# Substitutions in an antibody Fv against a bacterial VOC domain-containing protein

The target is a bacterial VOC domain-containing protein: MRMKLRNVLIVVKDIEKSKQFYHDLFGLDMVLDNDGNMILTEGLVLQEEKIWREFLQKEIIPENHSCELYFEERDIEAFVQKLERLYPSVKYVNRLMTHSWGQKVIRFYDLDGNLIEVGTPM

The starting Fv, with heavy (HC) and light (LC) chains each numbered sequentially: VH: QITLKESGPTLVKPTQTLTLTCTFSGFSLNDPFIRVSWIRQPPGKALEWLASINFRDKERNNPSLKSRLTVTKDTSKNQVVLTMTNMDPVDTATYYCARMDGGFTTPFLTDIWGQGTLVTVSS VL: DIQMTQSPSSLSTSVGDRVTITCRASQDIDGNLAWYQQKPGKAPKLLIYAADTLQSGVASRFSGSGSGTDFTFTISSLQPEDVATYFCQQYYTNHHTFGQGTKLEIK

Co-folded model of the target and the binder:
Amino acid sequence: MRMKLRNVLIVVKDIEKSKQFYHDLFGLDMVLDNDGNMILTEGLVLQEEKIWREFLQKEIIPENHSCELYFEERDIEAFVQKLERLYPSVKYVNRLMTHSWGQKVIRFYDLDGNLIEVGTPM
Amino acid sequence: QITLKESGPTLVKPTQTLTLTCTFSGFSLNDPFIRVSWIRQPPGKALEWLASINFRDKERNNPSLKSRLTVTKDTSKNQVVLTMTNMDPVDTATYYCARMDGGFTTPFLTDIWGQGTLVTVSS
Amino acid sequence: DIQMTQSPSSLSTSVGDRVTITCRASQDIDGNLAWYQQKPGKAPKLLIYAADTLQSGVASRFSGSGSGTDFTFTISSLQPEDVATYFCQQYYTNHHTFGQGTKLEIK
């Protein structure tokens, strides 16, 4: 029997701003507002940082690079234009580039330093 | 051991405000994984969820009853209080408080119920 | 609001028989469904959660299945102490809703 990866939880300072960010860029929608925790479509969970810090008793480290969220986009040039128009202060890890095998990718942080990669289908 | 017990008046006149107290033990409402809810059951009818309260005093209320319901808590006394205004004979029901248990990636499940208290609304 | 439609509303059967009760949600609730047993004058007791997971201390003759919108509760071999009203409840949303119940009796 194979287990399912049900959710990925990311820590954010402002759930409503992050909800808007993931909706604007990736079309994710709210499934459940869980009072300082929000479940989005595709199994992404937004967790308020203050609650998470109190629960874990650990520091929350932005830009730690321990994981990334990957999204697939066929028209990556249009995506980059949308990203720059809607979120002009976004911090990049790499601007749009092409790998030697032909895939185009871009890497940047969300509003809270969570790593995102967007890439063309292979 | 986890217990919840409802207390308050058993007879209320139409238009009066109902106040019920839930006294619980074996868990804390300072826990982000825990909520307390109120559910009622009219005689011979289906259960109806009324409201819940979480560790930060956030209320969730049944939309059809939202204007009539208030839920508060006193975590030092292990108590949750339901206030329901403008009672009517149709509000006659057994009122339960219950514990809800959840997680950061799961919805909240009602797992333990109080014994309930019958509240009769009659003129 | 998510409506829960439970069937049948009542059922009369014999000790040892297999009992099946169904519950349908008006929209997809994934597996966020619970089954409760309520005996007369008593508080509801949780039997099954997450559609198919047996609560601690509940007899193994009880089981559940389903996902999405269609759910089934089964008693593999009815016992005299199982006479009660059974109901489902969705807890996928913040406004929990209940099925209307199934009254189970022994012939």

All structures and binding effects here are model predictions, so experiments might show something different.

## Round 1: HC asparagine 54 to histidine, HC threonine 105 to histidine, LC tyrosine 92 to serine

With these three substitutions, predicted binding improves. HC His54 rests against target Asp35, which the asparagine only grazed. HC His105 trades target Val45 for Leu9 and adds a hydrogen bond to target Asn7. LC Ser92 gives up the tyrosine's contact with target Val31 and just brushes Leu32. The credit cannot be divided, and all three carry forward as the incumbent.

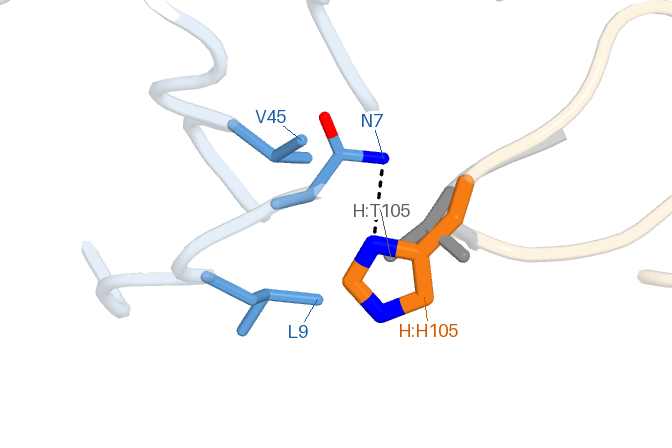
HC threonine 105 to histidine, old side chain gray and new orange, with target Asn7, Leu9 and Val45 in blue. The close-ups each come from a single predicted structure, whose polar contacts are dashed; the text goes by what most predictions agree on, which may be fewer bonds.

## Round 2: HC methionine 100 to glutamate

This variant's predicted affinity appears higher than the incumbent's. Neither side chain makes a lasting contact with the target, so the contacts do not explain the gain. HC Glu100 is kept.

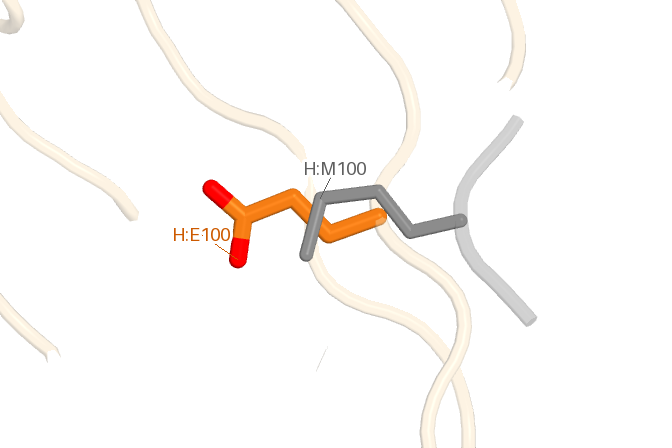
HC methionine 100 to glutamate, with no target residue near enough to draw.

## Round 3: HC histidine 105 to methionine

Methionine here is predicted to strongly disfavor complex formation. It still lies against target Asn7 and Leu9, and HC Phe104 picks up target Ile51, but the hydrogen bond to Asn7 disappears. Packing alone probably cannot replace a polar partner for that amide. Histidine stays.

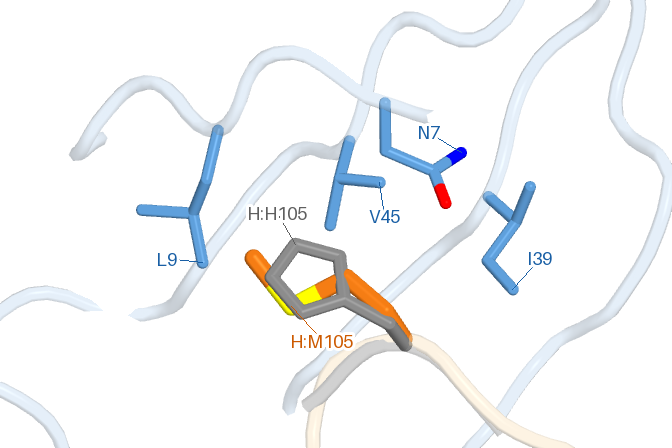
HC histidine 105 to methionine, with target Asn7, Leu9, Ile39 and Val45.

## Round 4: HC arginine 35 to lysine

Once lysine is introduced, the modelled interaction weakens. HC Arg35 forms a salt bridge with target Asp35, whereas lysine hardly reaches Asn34 or Asp35. The charge is unchanged, which suggests that arginine's length and broad guanidinium group matter. The incumbent stands.

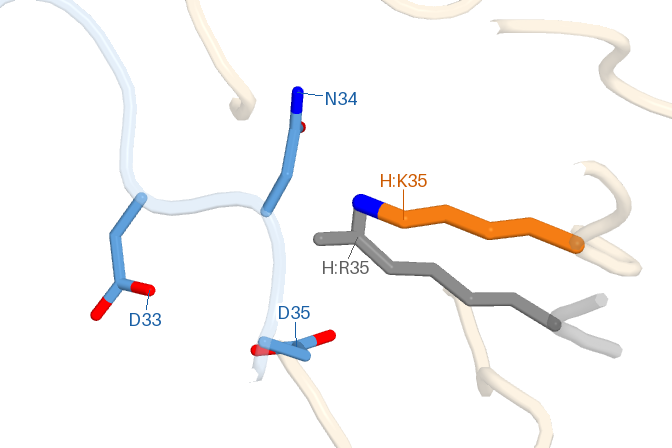
HC arginine 35 to lysine, with target Asp33, Asn34 and Asp35.

## Round 5: HC proline 107 to alanine

Set against the incumbent, the alanine variant's computed affinity comes out about even. Proline sits against target Leu32 while alanine only skims it, so that contact seems to contribute little. Proline is retained.

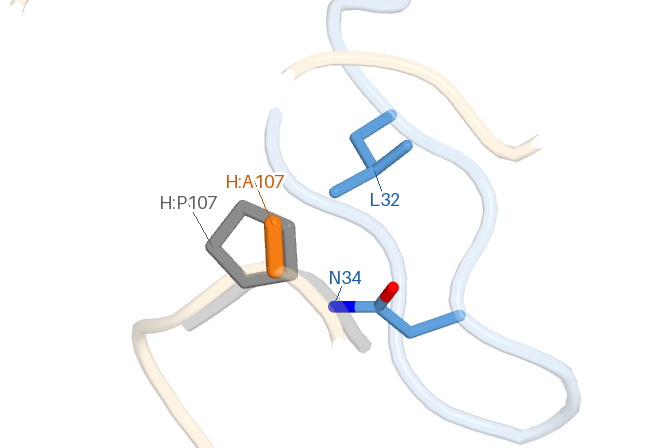
HC proline 107 to alanine, beside target Leu32 and Asn34.

## Round 6: HC phenylalanine 108 to methionine

With methionine at HC 108, predicted binding weakens. Most of the contact with target Asn34 goes, although HC Arg35 gains a hydrogen bond to that residue. A flat ring may cover the amide better than a flexible chain can. Phenylalanine remains.

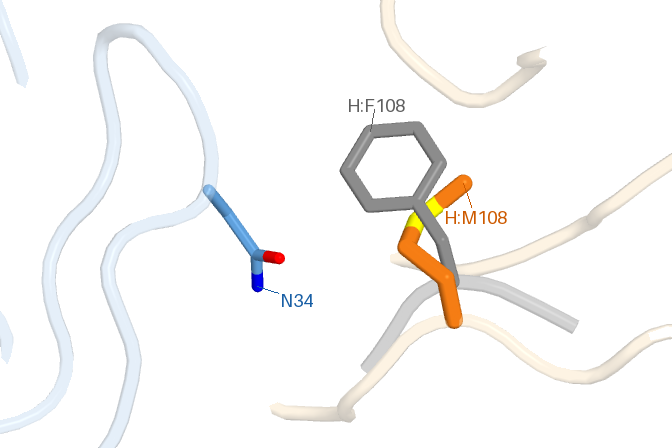
HC phenylalanine 108 to methionine, beside target Asn34.

## Round 7: HC histidine 54 to arginine

The arginine variant's modelled affinity looks far lower than the incumbent's. HC Arg54 keeps contact with target Asp35 and adds a hydrogen bond to the Asn34 backbone, while HC Arg56 gains a salt bridge to Asp35. However, HC Arg35 loses its own bridge to that aspartate, and HC Phe104 leaves target Leu9. Another positive charge plausibly upsets the existing pairing around Asp35. The substitution is dropped.

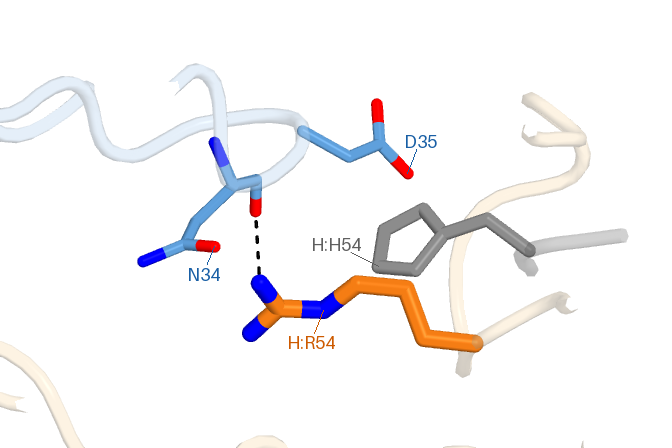
HC histidine 54 to arginine, with target Asn34 and Asp35.

## Round 8: HC histidine 105 to proline

Proline is expected to disfavor complex formation. It touches target Asn7 and Val45, without histidine's hydrogen bond or Leu9 contact. HC Phe104 also loses Leu9, and two backbone hydrogen bonds go: HC Phe104 to target Asn37, and HC Thr106 to target Asn34. Proline's constrained backbone may reshape this CDR-H3 loop. The incumbent is unchanged.

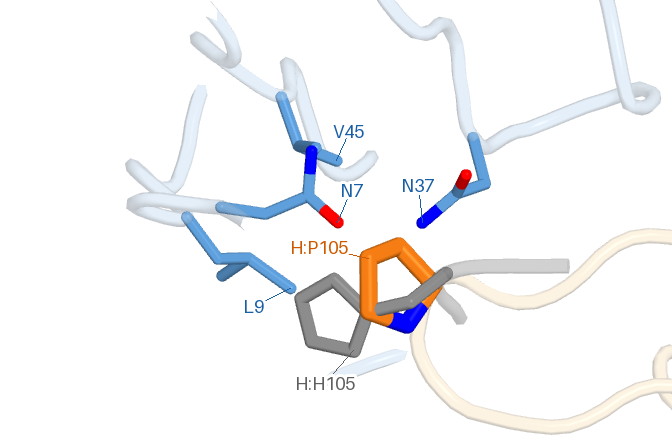
HC histidine 105 to proline, with target Asn7, Leu9, Asn37 and Val45.

## Round 9: HC proline 32 to leucine, HC proline 107 to tyrosine, LC asparagine 94 to proline

Once these three are introduced, the predicted interaction weakens sharply. HC Leu32 adds target Phe55 to the existing Ile51 contact, and HC Tyr107 still meets target Leu32. LC Pro94 lies against target Asp33 and Asp35 but lacks the asparagine's hydrogen bond to the Asp33 backbone.

Elsewhere, new hydrogen bonds reach the target backbone at Val31 and Asn34, yet target Asp35 loses its salt bridge with HC Arg35 and its contacts with HC His54 and Lys58. That disruption may be the cost, though no single substitution can be blamed. None is kept.

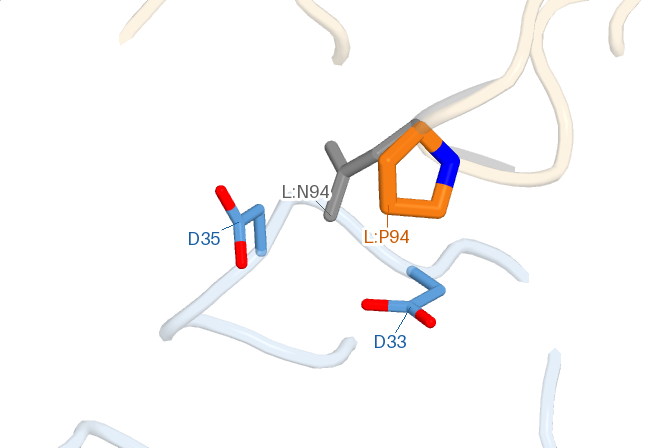
LC asparagine 94 to proline, with the old binder laid onto the new pose, near target Asp33 and Asp35.

## Round 10: HC proline 107 to leucine

The leucine variant's computed affinity comes out far behind the incumbent's. Despite its size, leucine makes less contact with target Leu32 than proline does. HC Thr106 loses its backbone hydrogen bond to target Asn34, and LC Asp30 its salt bridge to target Arg6. Since alanine is tolerated, the likelier problem is bulk that displaces neighbours. Proline stays.

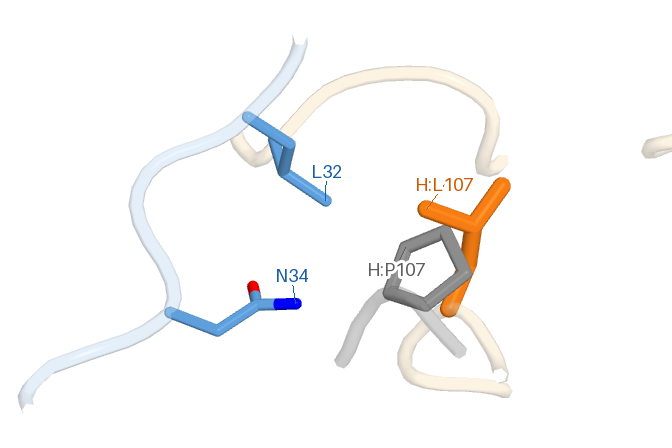
HC proline 107 to leucine, beside target Leu32 and Asn34.

## Round 11: HC histidine 54 to lysine

With lysine at HC 54, predicted binding falls steeply. Like histidine, it touches target Asp35, but both HC Arg35 and HC Arg60 lose their salt bridges to that residue. As in round 7, a long cation here seems to disturb better-placed partners. Histidine is retained.

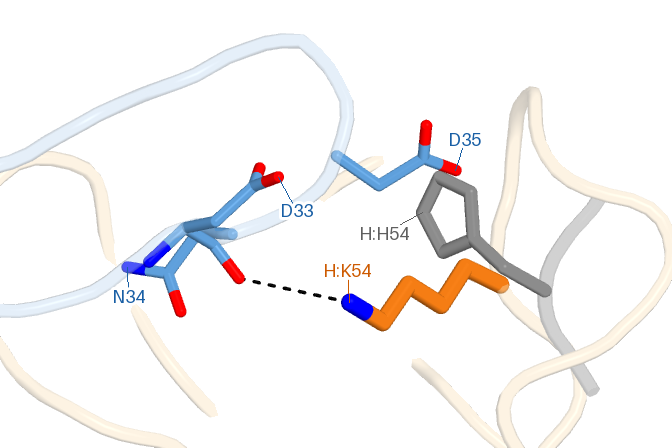
HC histidine 54 to lysine, with target Asp33, Asn34 and Asp35.

## Round 12: HC glycine 103 to proline, HC histidine 105 to threonine, LC serine 92 to tyrosine

This variant's predicted affinity appears much lower than the incumbent's. Beforehand, HC Gly103 grazes target Asn34 and Asn37, HC His105 hydrogen-bonds to target Asn7, and LC Ser92 brushes target Leu32. Afterwards the binder cannot be placed reliably, so its contacts are unknown. Two substitutions restore starting residues, which casts suspicion on the proline, but its effect is not isolated. All three are discarded.

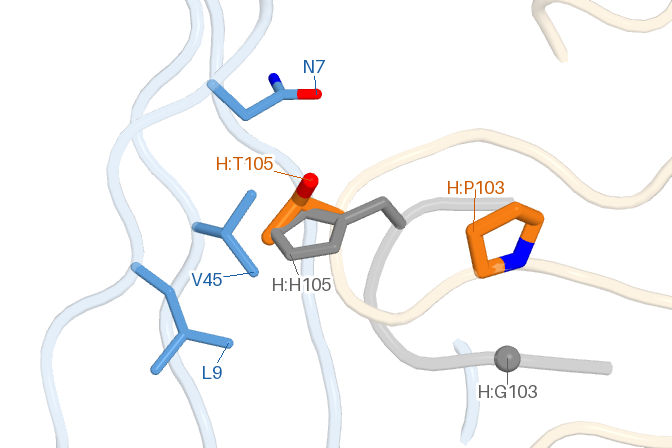
HC histidine 105 to threonine and HC glycine 103 to proline, with target Asn7, Leu9 and Val45.

## Round 13: HC histidine 105 to leucine

Leucine is predicted to heavily disfavor complex formation. It contacts target Asn7 and Val45 but cannot hydrogen-bond through its side chain, and target Leu9 loses both this position and HC Phe104. Together with methionine and proline, it suggests that this spot rewards a polar ring. The incumbent holds.

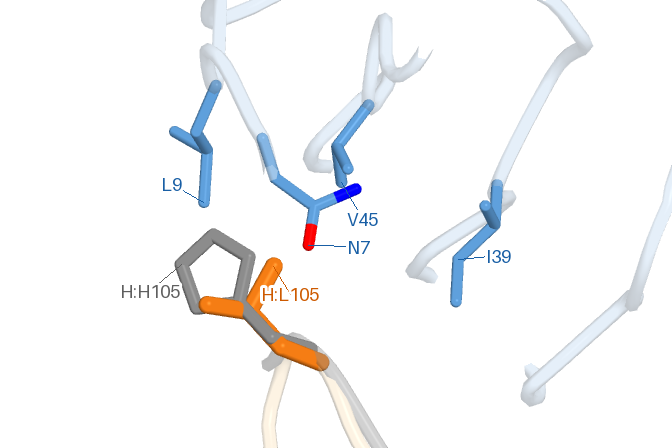
HC histidine 105 to leucine, with target Asn7, Leu9, Ile39 and Val45.

## Round 14: HC glycine 102 to arginine

Once arginine is introduced, the modelled interaction strengthens. Glycine has no stable target contact, whereas HC Arg102 hydrogen-bonds to the backbone of target Asn34 and Asp35 and lies along Asn34 and Asn37. HC Phe108 gains contact with target Asp35 as HC Lys58 loses it. The benefit probably comes from reaching backbone carbonyls while leaving the existing salt bridges intact. This becomes the incumbent.

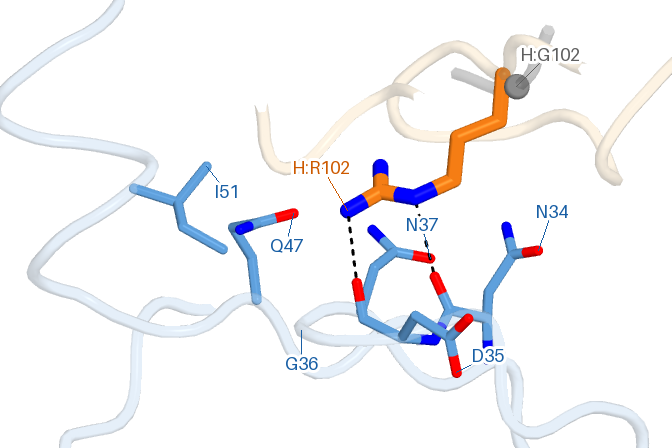
HC glycine 102 to arginine, with target residues including Asn34, Asp35, Gly36 and Asn37.

## Round 15: HC histidine 105 to methionine, HC threonine 106 to asparagine, HC phenylalanine 108 to serine

Set against the incumbent, this variant's computed affinity comes out far behind. HC Met105 touches target Asn7, Leu9 and Val45 without histidine's hydrogen bond. HC Asn106 preserves the backbone bond to target Asn34, but HC Ser108 gives up nearly all the ring's contact with Asn34 and Asp35. HC Arg60 also loses its salt bridge to target Asp33. The result fits rounds 3 and 6, though the contributions cannot be separated. None carries forward.

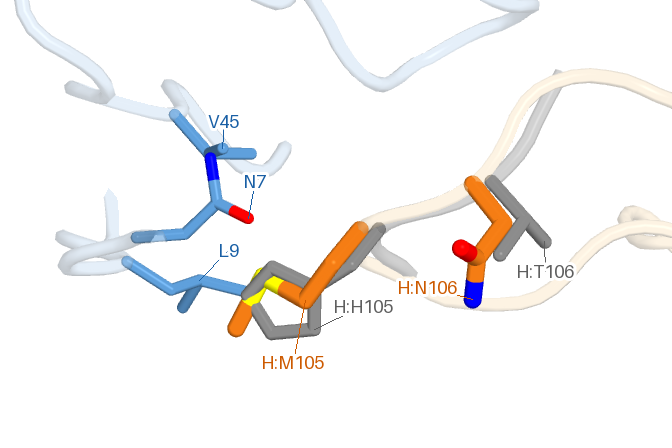
HC histidine 105 to methionine and HC threonine 106 to asparagine, with target Asn7, Leu9 and Val45.

## What this target wants from a binder

The best design comes from round 14 and is predicted to bind far better than the start. It carries HC His54, Glu100, Arg102 and His105, plus LC Ser92: VH: QITLKESGPTLVKPTQTLTLTCTFSGFSLNDPFIRVSWIRQPPGKALEWLASIHFRDKERNNPSLKSRLTVTKDTSKNQVVLTMTNMDPVDTATYYCAREDRGFHTPFLTDIWGQGTLVTVSS VL: DIQMTQSPSSLSTSVGDRVTITCRASQDIDGNLAWYQQKPGKAPKLLIYAADTLQSGVASRFSGSGSGTDFTFTISSLQPEDVATYFCQQYSTNHHTFGQGTKLEIK

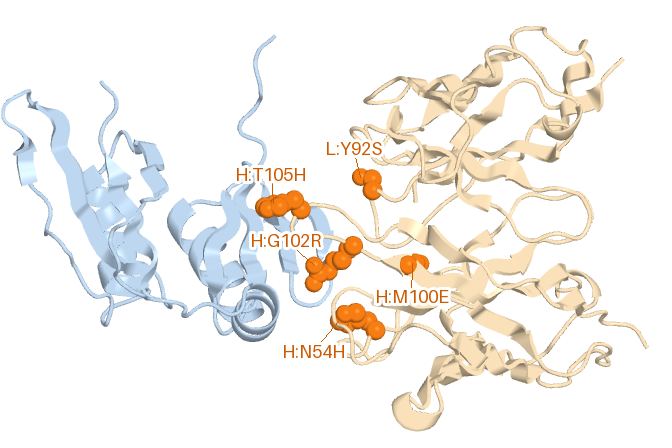
The final complex, target pale blue and binder pale orange, with side chains that differ from the start as orange spheres.

The predictions favor a polar network around target Asp33, Asn34 and Asp35. It uses arginines at HC 35 and 60 for salt bridges, HC Arg102 and LC Asn94 for hydrogen bonds to the backbone, and rings at HC 54 and 108 for packing. They also favor histidine at HC 105, which serves both target Asn7 and Leu9, and glutamate at HC 100, for reasons the contacts leave open.

HC Phe33 and Phe104 cover a hydrophobic patch that includes target Leu9, Ile51, Trp52 and Phe55, while HC Arg56 pairs with target Glu48 and LC Asp30 with target Arg6. These binder positions are never varied, so their importance is inferred from the modelled structure.

The predictions argue against long cations at HC 54, lysine at HC 35, nonpolar replacements at HC 105, bulk at HC 107 and loss of the ring at HC 108. New contacts seem to help most when the salt bridges to target Asp35 and the CDR-H3 backbone hydrogen bonds survive.